Side-chain swaps in a minibinder against a Bsp6I family endonuclease

Target, a Bsp6I family type II restriction endonuclease from the DPANN group: MKIIWARVNVNGNSIYAQITHKEEKDKELLNKLYFEWKKLNENIKKISTRGINLPEAISENAFCLFFESVFRVVRLQKGKCSYDCVDNKTGKRIQIKASSVKSDLTSFGPKSEWDDLYFLDFSKGDGTFLIYKIEKEWIYNHKVNRQQTFEEQQKQSRRPRFSIIKEIINPRKLKPVKICKL

Starting binder, 93 residues: SDFLRRKVAAMPPEQRLAYLEAVQDRLHAFMQAHQDVKEPIEDRLDELDKATGGGDPGIAAAQRQAKAAFDRVDNRHDRSNDVILELIAQAKQ

This is the structural model for those sequences.
């Protein structure tokens, strides 16, 4: 994969961004990086109570590999980038959340905003990941605690944090939109 | 960009993609270097604007002048990169 400057479509506007250009060998590279991370994480857990998270560069590029029109955005030419990927066909801004374990704990920024949200479940541990499309209203209306929704916490400049698997996916019996393997 | 089109048209077809990719790499290095200069200057001017409560005419003038200069370079890079991407797409056909 190669980082290049190119035009992308964001909400119907052609803008310049630095993106990850996809190449034929990218699947092999991401497979190698995933298992190198996995080995490192296993070794760290021998000397620590916590491992290391799956790097976002691996999970976000893995998503883009299996969606032809989706590109990881590294940098905007103008302004700061608040999303992870763009779908160049639809102009949608995409947020990616991922977990290597079933007991996920996903955090969002106080001003986090997206058009589409995808959750990637890597917990099988063999490079397989399940891709779930998470509707915005399911998150915004979610009761993070007994008193507050996600949206209410954001209005107070807090960082909502909860399990997407346990609290969003499982109660809805949601099916993955795609199952992929690195 | 007329020079680049003529140069590519004059070379053997089998050499065009490699040449264009080398030109692209050089342009992207210039684009990156320009952004690395631009962003700290814009961030500093925004910090000064905030620190003075907004509306300072001297800071506003500096922001307009910086934007105009940076936009001229951005627009030149964008036009060159558009041509390079077009020619790369053609060379791959």
């Amino acid at each position: 994969m190669k980082i290049i400057w190119a035009r992308v479509n964001v909400n119907g506007n052609s803008i310049y961004a630095q993106i990850t250009h996809k190449e034929e060998k990218d699947k092999e590279l991401l497979n190698k990086l995933y298992f190198e991370w996995k080995k490192l994480n296993e070794n760290i857990k021998k000397i620590s109570t916590r491992g290391i998270n799956l790097p976002e560069a691996i999970s976000e590029n893995a998503f883009c590999l299996f969606f032809e029109s989706v590109f990881r955005v590294v940098r905007l030419q103008k302004g700061k980038c608040s999303y992870d990927c763009v779908d160049n066909k639809t102009g949608k801004r995409i947020q990616i959340k991922a977990s290597s374990v079933k007991s996920d704990l996903t955090s969002f920024g106080p001003k986090s905003e997206w058009d589409d949200l995808y959750f990637l479940d890597f917990s099988k541990g063999d490079g397989t990941f399940l891709i779930y499309k998470i509707e915005k209203e399911w998150i915004y209306n979610h009761k993070v605690n007994r008193q507050q929704t996600f949206e209410e916490q954001q209005k107070q400049s807090r960082r909502p944090r909860f399990s997407i698997i346990k609290e969003i996916i499982n109660p809805r019996k949601l099916k993955p939109v795609k199952i992929c393997k690195l | 960009s007329d020079f680049l089109r003529r140069k590519v048209a004059a070379m053997p077809p089998e050499q065009r993609l490699a040449y264009l990719e080398a030109v692209q790499d050089r342009l992207h290095a210039f684009m990156q270097a320009h952004q690395d200069v631009k962003e700290p200057i814009e961030d500093r001017l925004d910090e000064l604007d905030k620190a003075t409560g907004g509306g300072d005419p001297g800071i506003a003038a500096a922001q307009r002048q910086a934007k105009a200069a940076f936009d001229r370079v951005d627009n030149r890079h964008d036009r060159s990169n558009d041509v390079i991407l077009e020619l790369i797409a053609q060379a791959k056909q």

The target site consists of strands carrying Lys2 through Arg7, Tyr16, Gln18, Arg75 and Leu76, plus loop residues Gln77, Lys78 and Lys80. The binder meets it with helices 2 and 3. Every structure and every change in binding described here is a computational estimate, not a measurement. Each variant is made from, and compared with, the working design, meaning the best so far.

1. Does binding rise after p.Asp74Glu in binder helix 3? Prediction: Yes, it rises sharply. Aspartate rests against target Gln77; glutamate keeps that contact and adds a salt bridge to target Lys78, probably because its extra methylene brings the charge within reach. Binder Gln24, His28 and Gln35 also gain hydrogen bonds. This variant becomes the working design.

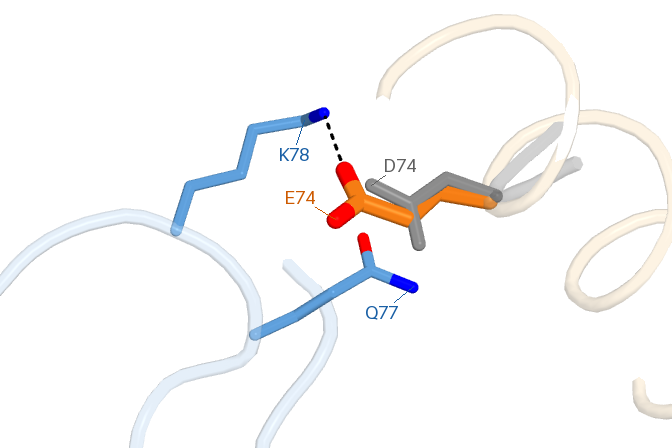
The p.Asp74Glu swap, with the old side chain gray, the new one orange, and target Gln77 and Lys78 blue. Throughout, dashed lines are the polar contacts of just the one model drawn; the text follows the consensus of the predictions, so the two can differ.

2. Is p.Glu21Asp in helix 2 with p.Asn81Tyr in helix 3 a gain, a loss or neutral for binding? Prediction: A large loss. Binder Glu21 only grazes target Lys2, whereas Asn81 hydrogen-bonds to the target's Trp5 backbone and Tyr16. The variant has no reliable placement. Tyrosine may be too bulky here, but the swaps are not separated.

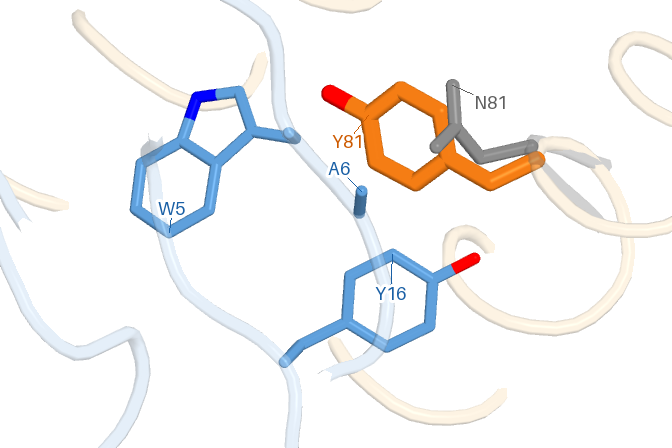
The p.Asn81Tyr swap, overlaid on the earlier pose, with target Trp5, Ala6 and Tyr16.

3. Would I regret ordering p.Asp82Leu in helix 3? Prediction: Probably; binding gets much worse. Binder Asp82 forms a salt bridge with target Arg7 and hydrogen-bonds to target Tyr16. A leucine side chain can do neither, which may be why no dependable complex emerges.

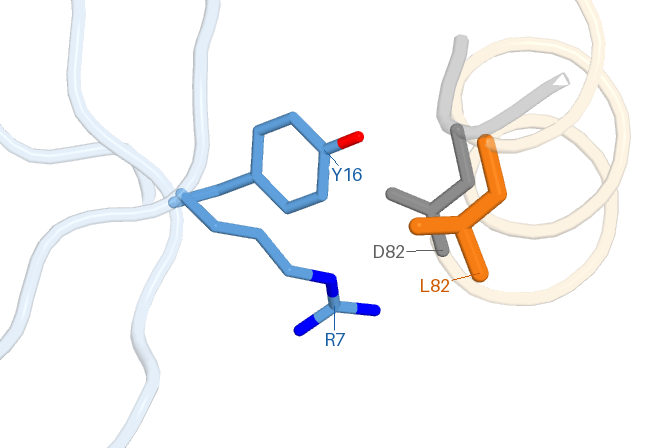
The p.Asp82Leu swap on the earlier pose, beside target Arg7 and Tyr16.

4. Could you tell me whether p.Glu74Arg improves affinity? Prediction: No, affinity drops steeply. The swap replaces the acidic partner of target Lys78 with a positive charge. Repulsion is a likely cause, although the variant's binding position is uncertain.

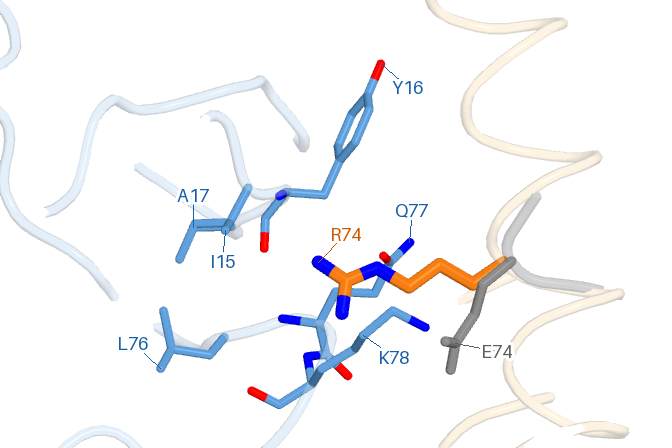
The p.Glu74Arg swap on the earlier pose, with target residues including Tyr16, Gln77 and Lys78.

5. Does binding rise after p.Asp78Glu in helix 3? Prediction: No, it falls. Glutamate preserves aspartate's contacts with target Tyr16 and Gln77 and adds a salt bridge to target Arg7. Elsewhere, binder Asp36 loses its bridge to target Arg75, so accommodating the longer side chain may cost more than it returns.

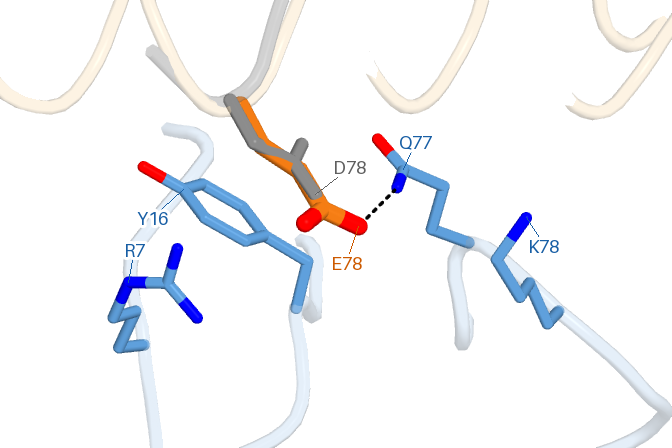
The p.Asp78Glu swap among target Arg7, Tyr16, Gln77 and Lys78.

6. Is p.Glu39Met in helix 2 a gain, a loss or neutral? Prediction: A large loss. Binder Glu39 pairs with target Arg75. Methionine is similarly long but uncharged, and the missing salt bridge plausibly explains why the binder cannot be placed reliably.

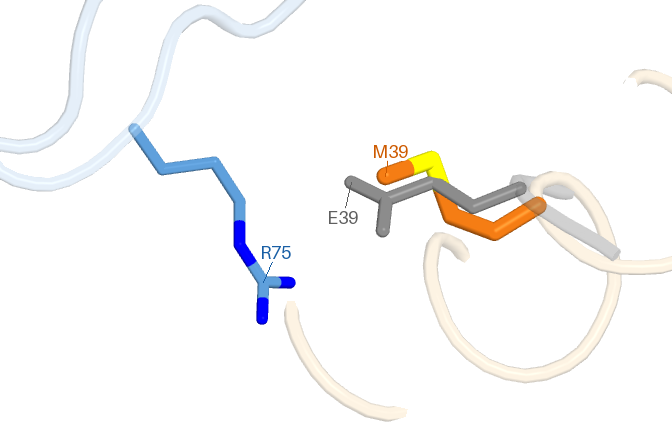
The p.Glu39Met swap on the earlier pose, beside target Arg75.

7. Is p.Asn81Leu something I'd regret ordering? Prediction: Probably; binding gets much worse. Leucine is close to asparagine in size but lacks the amide that bonds to the target's Trp5 backbone and Tyr16. No convincing complex results, suggesting that filling the space is not enough.

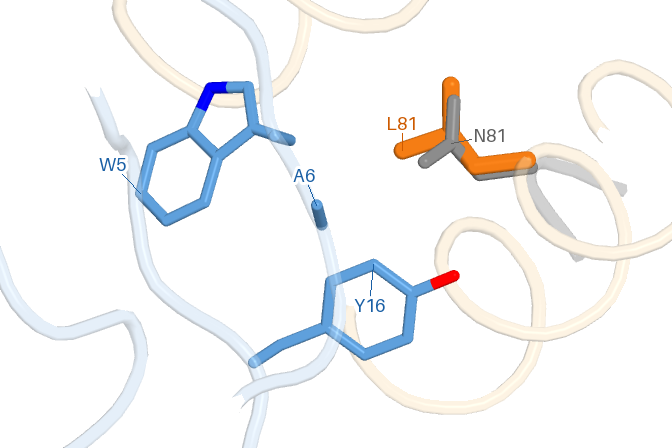
The p.Asn81Leu swap on the earlier pose, with target Trp5, Ala6 and Tyr16.

8. Could you say whether p.Met31Thr in helix 2 with p.His77Trp in helix 3 improves affinity? Prediction: No, it drops sharply. Binder Met31 and His77 both lie against target Trp5, and the histidine also meets target Tyr16. Threonine may leave a gap, or tryptophan may crowd these rings; the structure is too uncertain to tell.

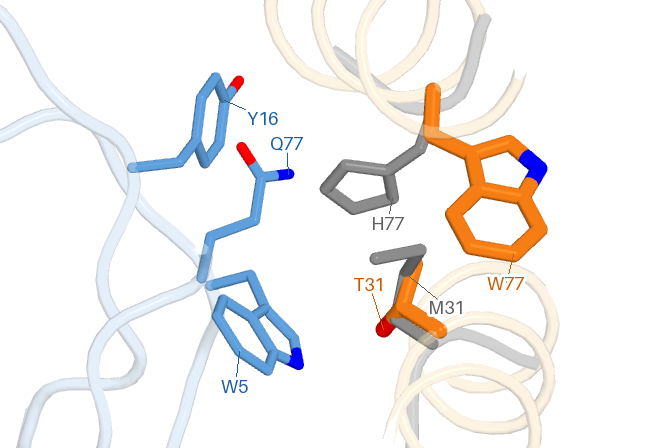
The p.Met31Thr and p.His77Trp swaps on the earlier pose, with target Trp5, Tyr16 and Gln77.

9. Does binding rise after p.Asp82Met? Prediction: No, it falls a long way. Methionine is more flexible than leucine, yet it too yields no trustworthy arrangement. Losing aspartate's polar links to target Arg7 and Tyr16 again seems the likely cause.

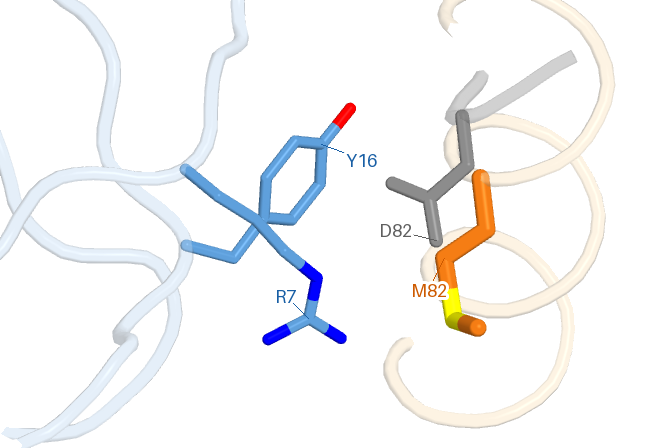
The p.Asp82Met swap with target Arg7 and Tyr16.

10. Does p.Glu74Lys count as a gain, a loss or neutral? Prediction: A large loss. A lysine replaces the glutamate paired with target Lys78, and the docking becomes uncertain. As with arginine, like charges probably repel.

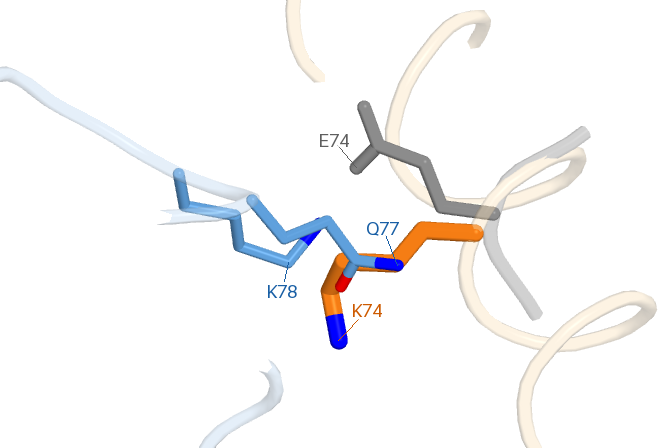
The p.Glu74Lys swap on the earlier pose, beside target Gln77 and Lys78.

11. Would I regret ordering p.Asp71Ala with p.His77Ser, both in helix 3? Prediction: Probably; binding is far weaker. Alanine gives up binder Asp71's salt bridge to target Lys78. Serine loses histidine's packing against target Trp5 and Tyr16 and only brushes target Gln77. Either loss could contribute.

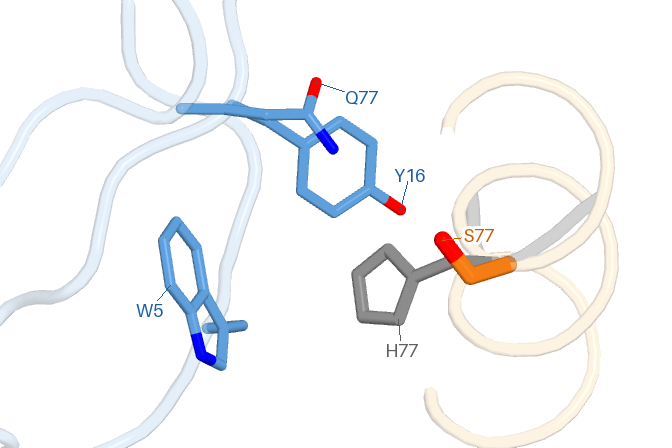
The p.His77Ser swap with target Trp5, Tyr16 and Gln77.

12. Can you tell me whether p.Asp78Ser improves affinity? Prediction: No, it drops steeply. Serine still touches target Tyr16 and hydrogen-bonds to target Gln77, but the bond from its own backbone to that tyrosine disappears. Binder His77 also leaves the tyrosine, and binder His28 loses its bond to target Gln18. The smaller residue may support neighbouring contacts less well.

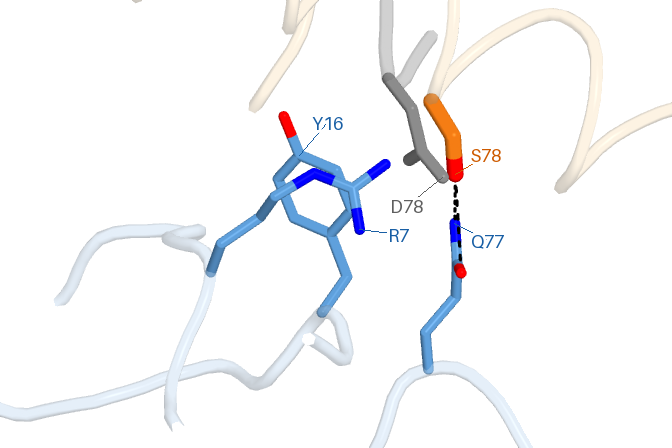
The p.Asp78Ser swap with target Arg7, Tyr16 and Gln77.

13. Does binding rise after p.Glu39Tyr with p.Glu74Val? Prediction: No, it falls sharply. The two glutamates pair with target Arg75 and Lys78, respectively, and neither replacement is charged. With no reliable complex to inspect, the blame cannot be divided.

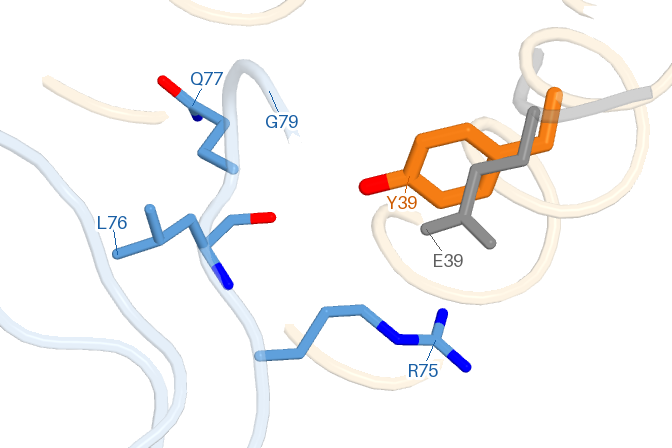
The p.Glu39Tyr swap on the earlier pose, with target Arg75, Leu76, Gln77 and Gly79.

14. Is p.Glu21Val with p.Glu39Leu a gain, a loss or neutral? Prediction: A large loss. Binder Glu21 hardly reaches target Lys2, while leucine removes a charged partner of target Arg75. The placement is unresolved, but the methionine variant suggests that losing binder Glu39 could be enough.

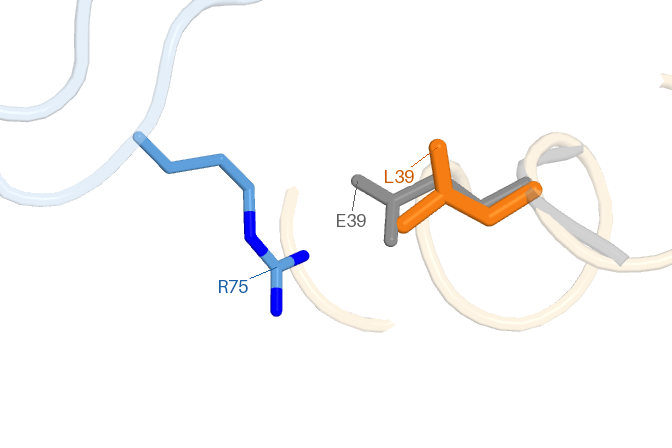
The p.Glu39Leu swap on the earlier pose, beside target Arg75.

15. Would I regret ordering p.Gln32Thr in helix 2? Prediction: No, it improves binding. Glutamine hydrogen-bonds to target Gln18; threonine bonds to both that residue and target Trp5, so its compact hydroxyl-bearing side chain seems to fit better. Binder His28 trades its bond to target Gln18 for one to the target's Trp5 backbone. This variant, retaining Glu74, becomes the working design.

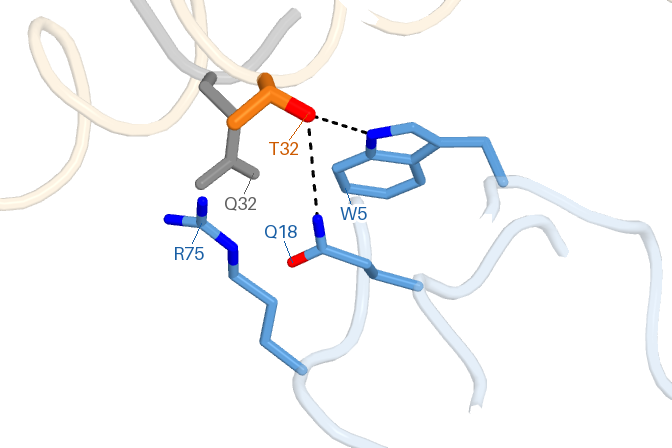
The p.Gln32Thr swap with target Trp5, Gln18 and Arg75.

16. Could you tell me whether p.Asp36Leu in helix 2 with p.Glu74Ser improves affinity? Prediction: No, it drops greatly. Leucine scarcely meets target Arg75, and serine touches target Gln77 and Lys78 without a charge, so both positions lose their salt bridges. The binder shifts, and its Asp25 parts from target Lys2. Serine's new hydrogen bond to the target's Gln77 backbone apparently cannot compensate.

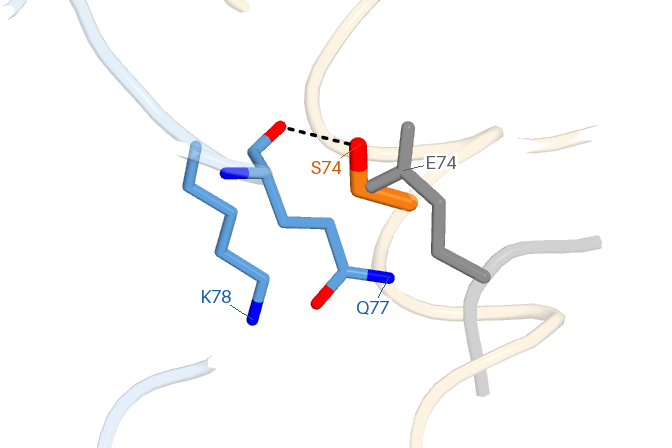
The p.Glu74Ser swap with target Gln77 and Lys78.

17. Does binding rise after p.His28Asn in helix 2 with p.Asp78Asn? Prediction: Yes, it rises. Binder Asn28 keeps histidine's contacts with target Ile4 and Trp5. Binder Asn78 keeps those with target Tyr16 and Gln77, and its backbone regains a bond to the tyrosine that the Thr32 design lacks. Binder Gln24, Asn81 and Leu85 gain contacts with target Lys2, Trp5 and Ala6, respectively. The pair may seat the helices better, though neither swap can be credited alone. Both enter the working design.

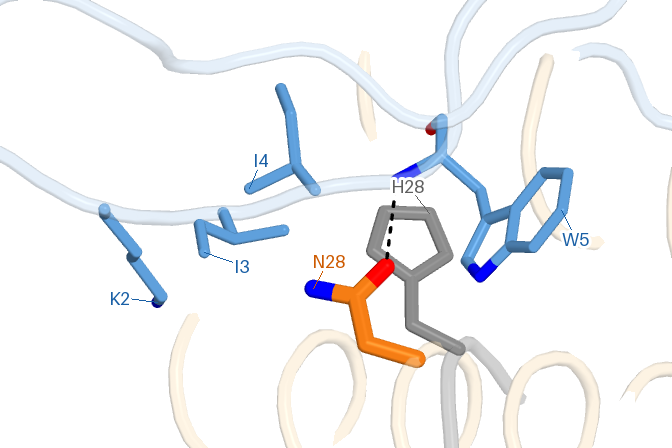
The p.His28Asn swap beside target Lys2, Ile3, Ile4 and Trp5.

18. Is p.Glu74Gln with p.Asp82Phe a gain, a loss or neutral? Prediction: A loss. Glutamine stays against target Gln77 but forfeits the bridge to target Lys78. Phenylalanine leans on target Arg7 without aspartate's salt bridge or its bond to target Tyr16. Packing alone seems an incomplete substitute, and the working design stays unchanged.

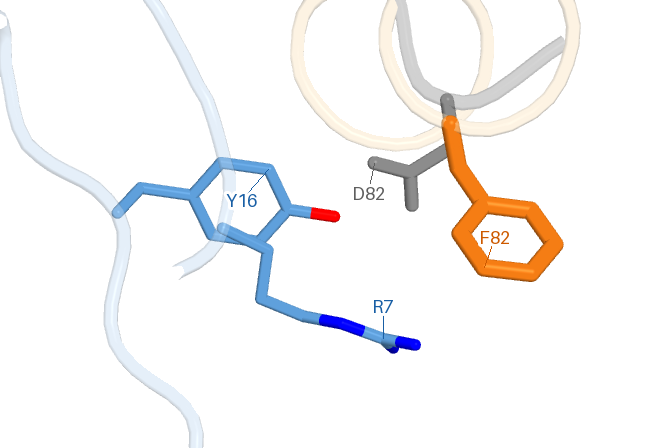
The p.Asp82Phe swap with target Arg7 and Tyr16.

The best design overall is variant 17, carrying p.His28Asn, p.Gln32Thr, p.Asp74Glu and p.Asp78Asn. It is predicted to bind far better than the start, and its interface is modelled with confidence.

Final binder: SDFLRRKVAAMPPEQRLAYLEAVQDRLNAFMTAHQDVKEPIEDRLDELDKATGGGDPGIAAAQRQAKAAFDRVENRHNRSNDVILELIAQAKQ

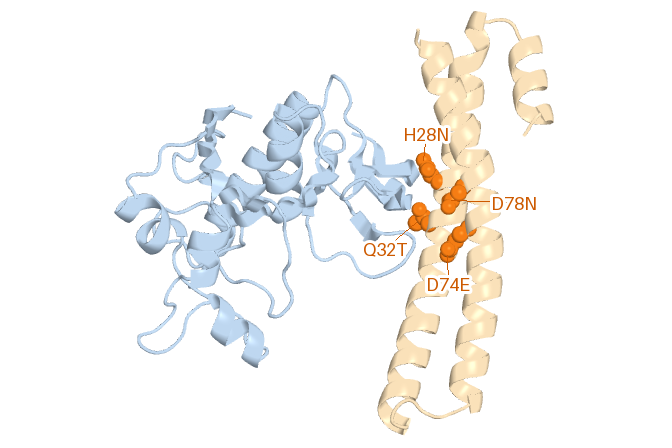
The final complex, with the target pale blue, the binder pale orange, and side chains that differ from the start as orange spheres.

Against this target, the predictions favor acidic side chains facing its lysines and arginines. Binder Asp25 meets target Lys2, binder Asp36 and Glu39 meet target Arg75, binder Asp43 meets target Lys80, binder Asp71 and Glu74 meet target Lys78, and binder Asp82 meets target Arg7. Single swaps support the acids at 39, 74 and 82 most directly, with glutamate's longer reach preferred at 74.

Around target Trp5 and Tyr16, they favor compact hydrogen-bonding binder residues: Thr32, Asn81 and, as a pair, Asn28 and Asn78, with Met31 and His77 retained. They disfavor a positive charge at binder position 74, hydrophobic replacements at 39, 81 or 82, and a side chain longer or shorter than aspartate or asparagine at 78.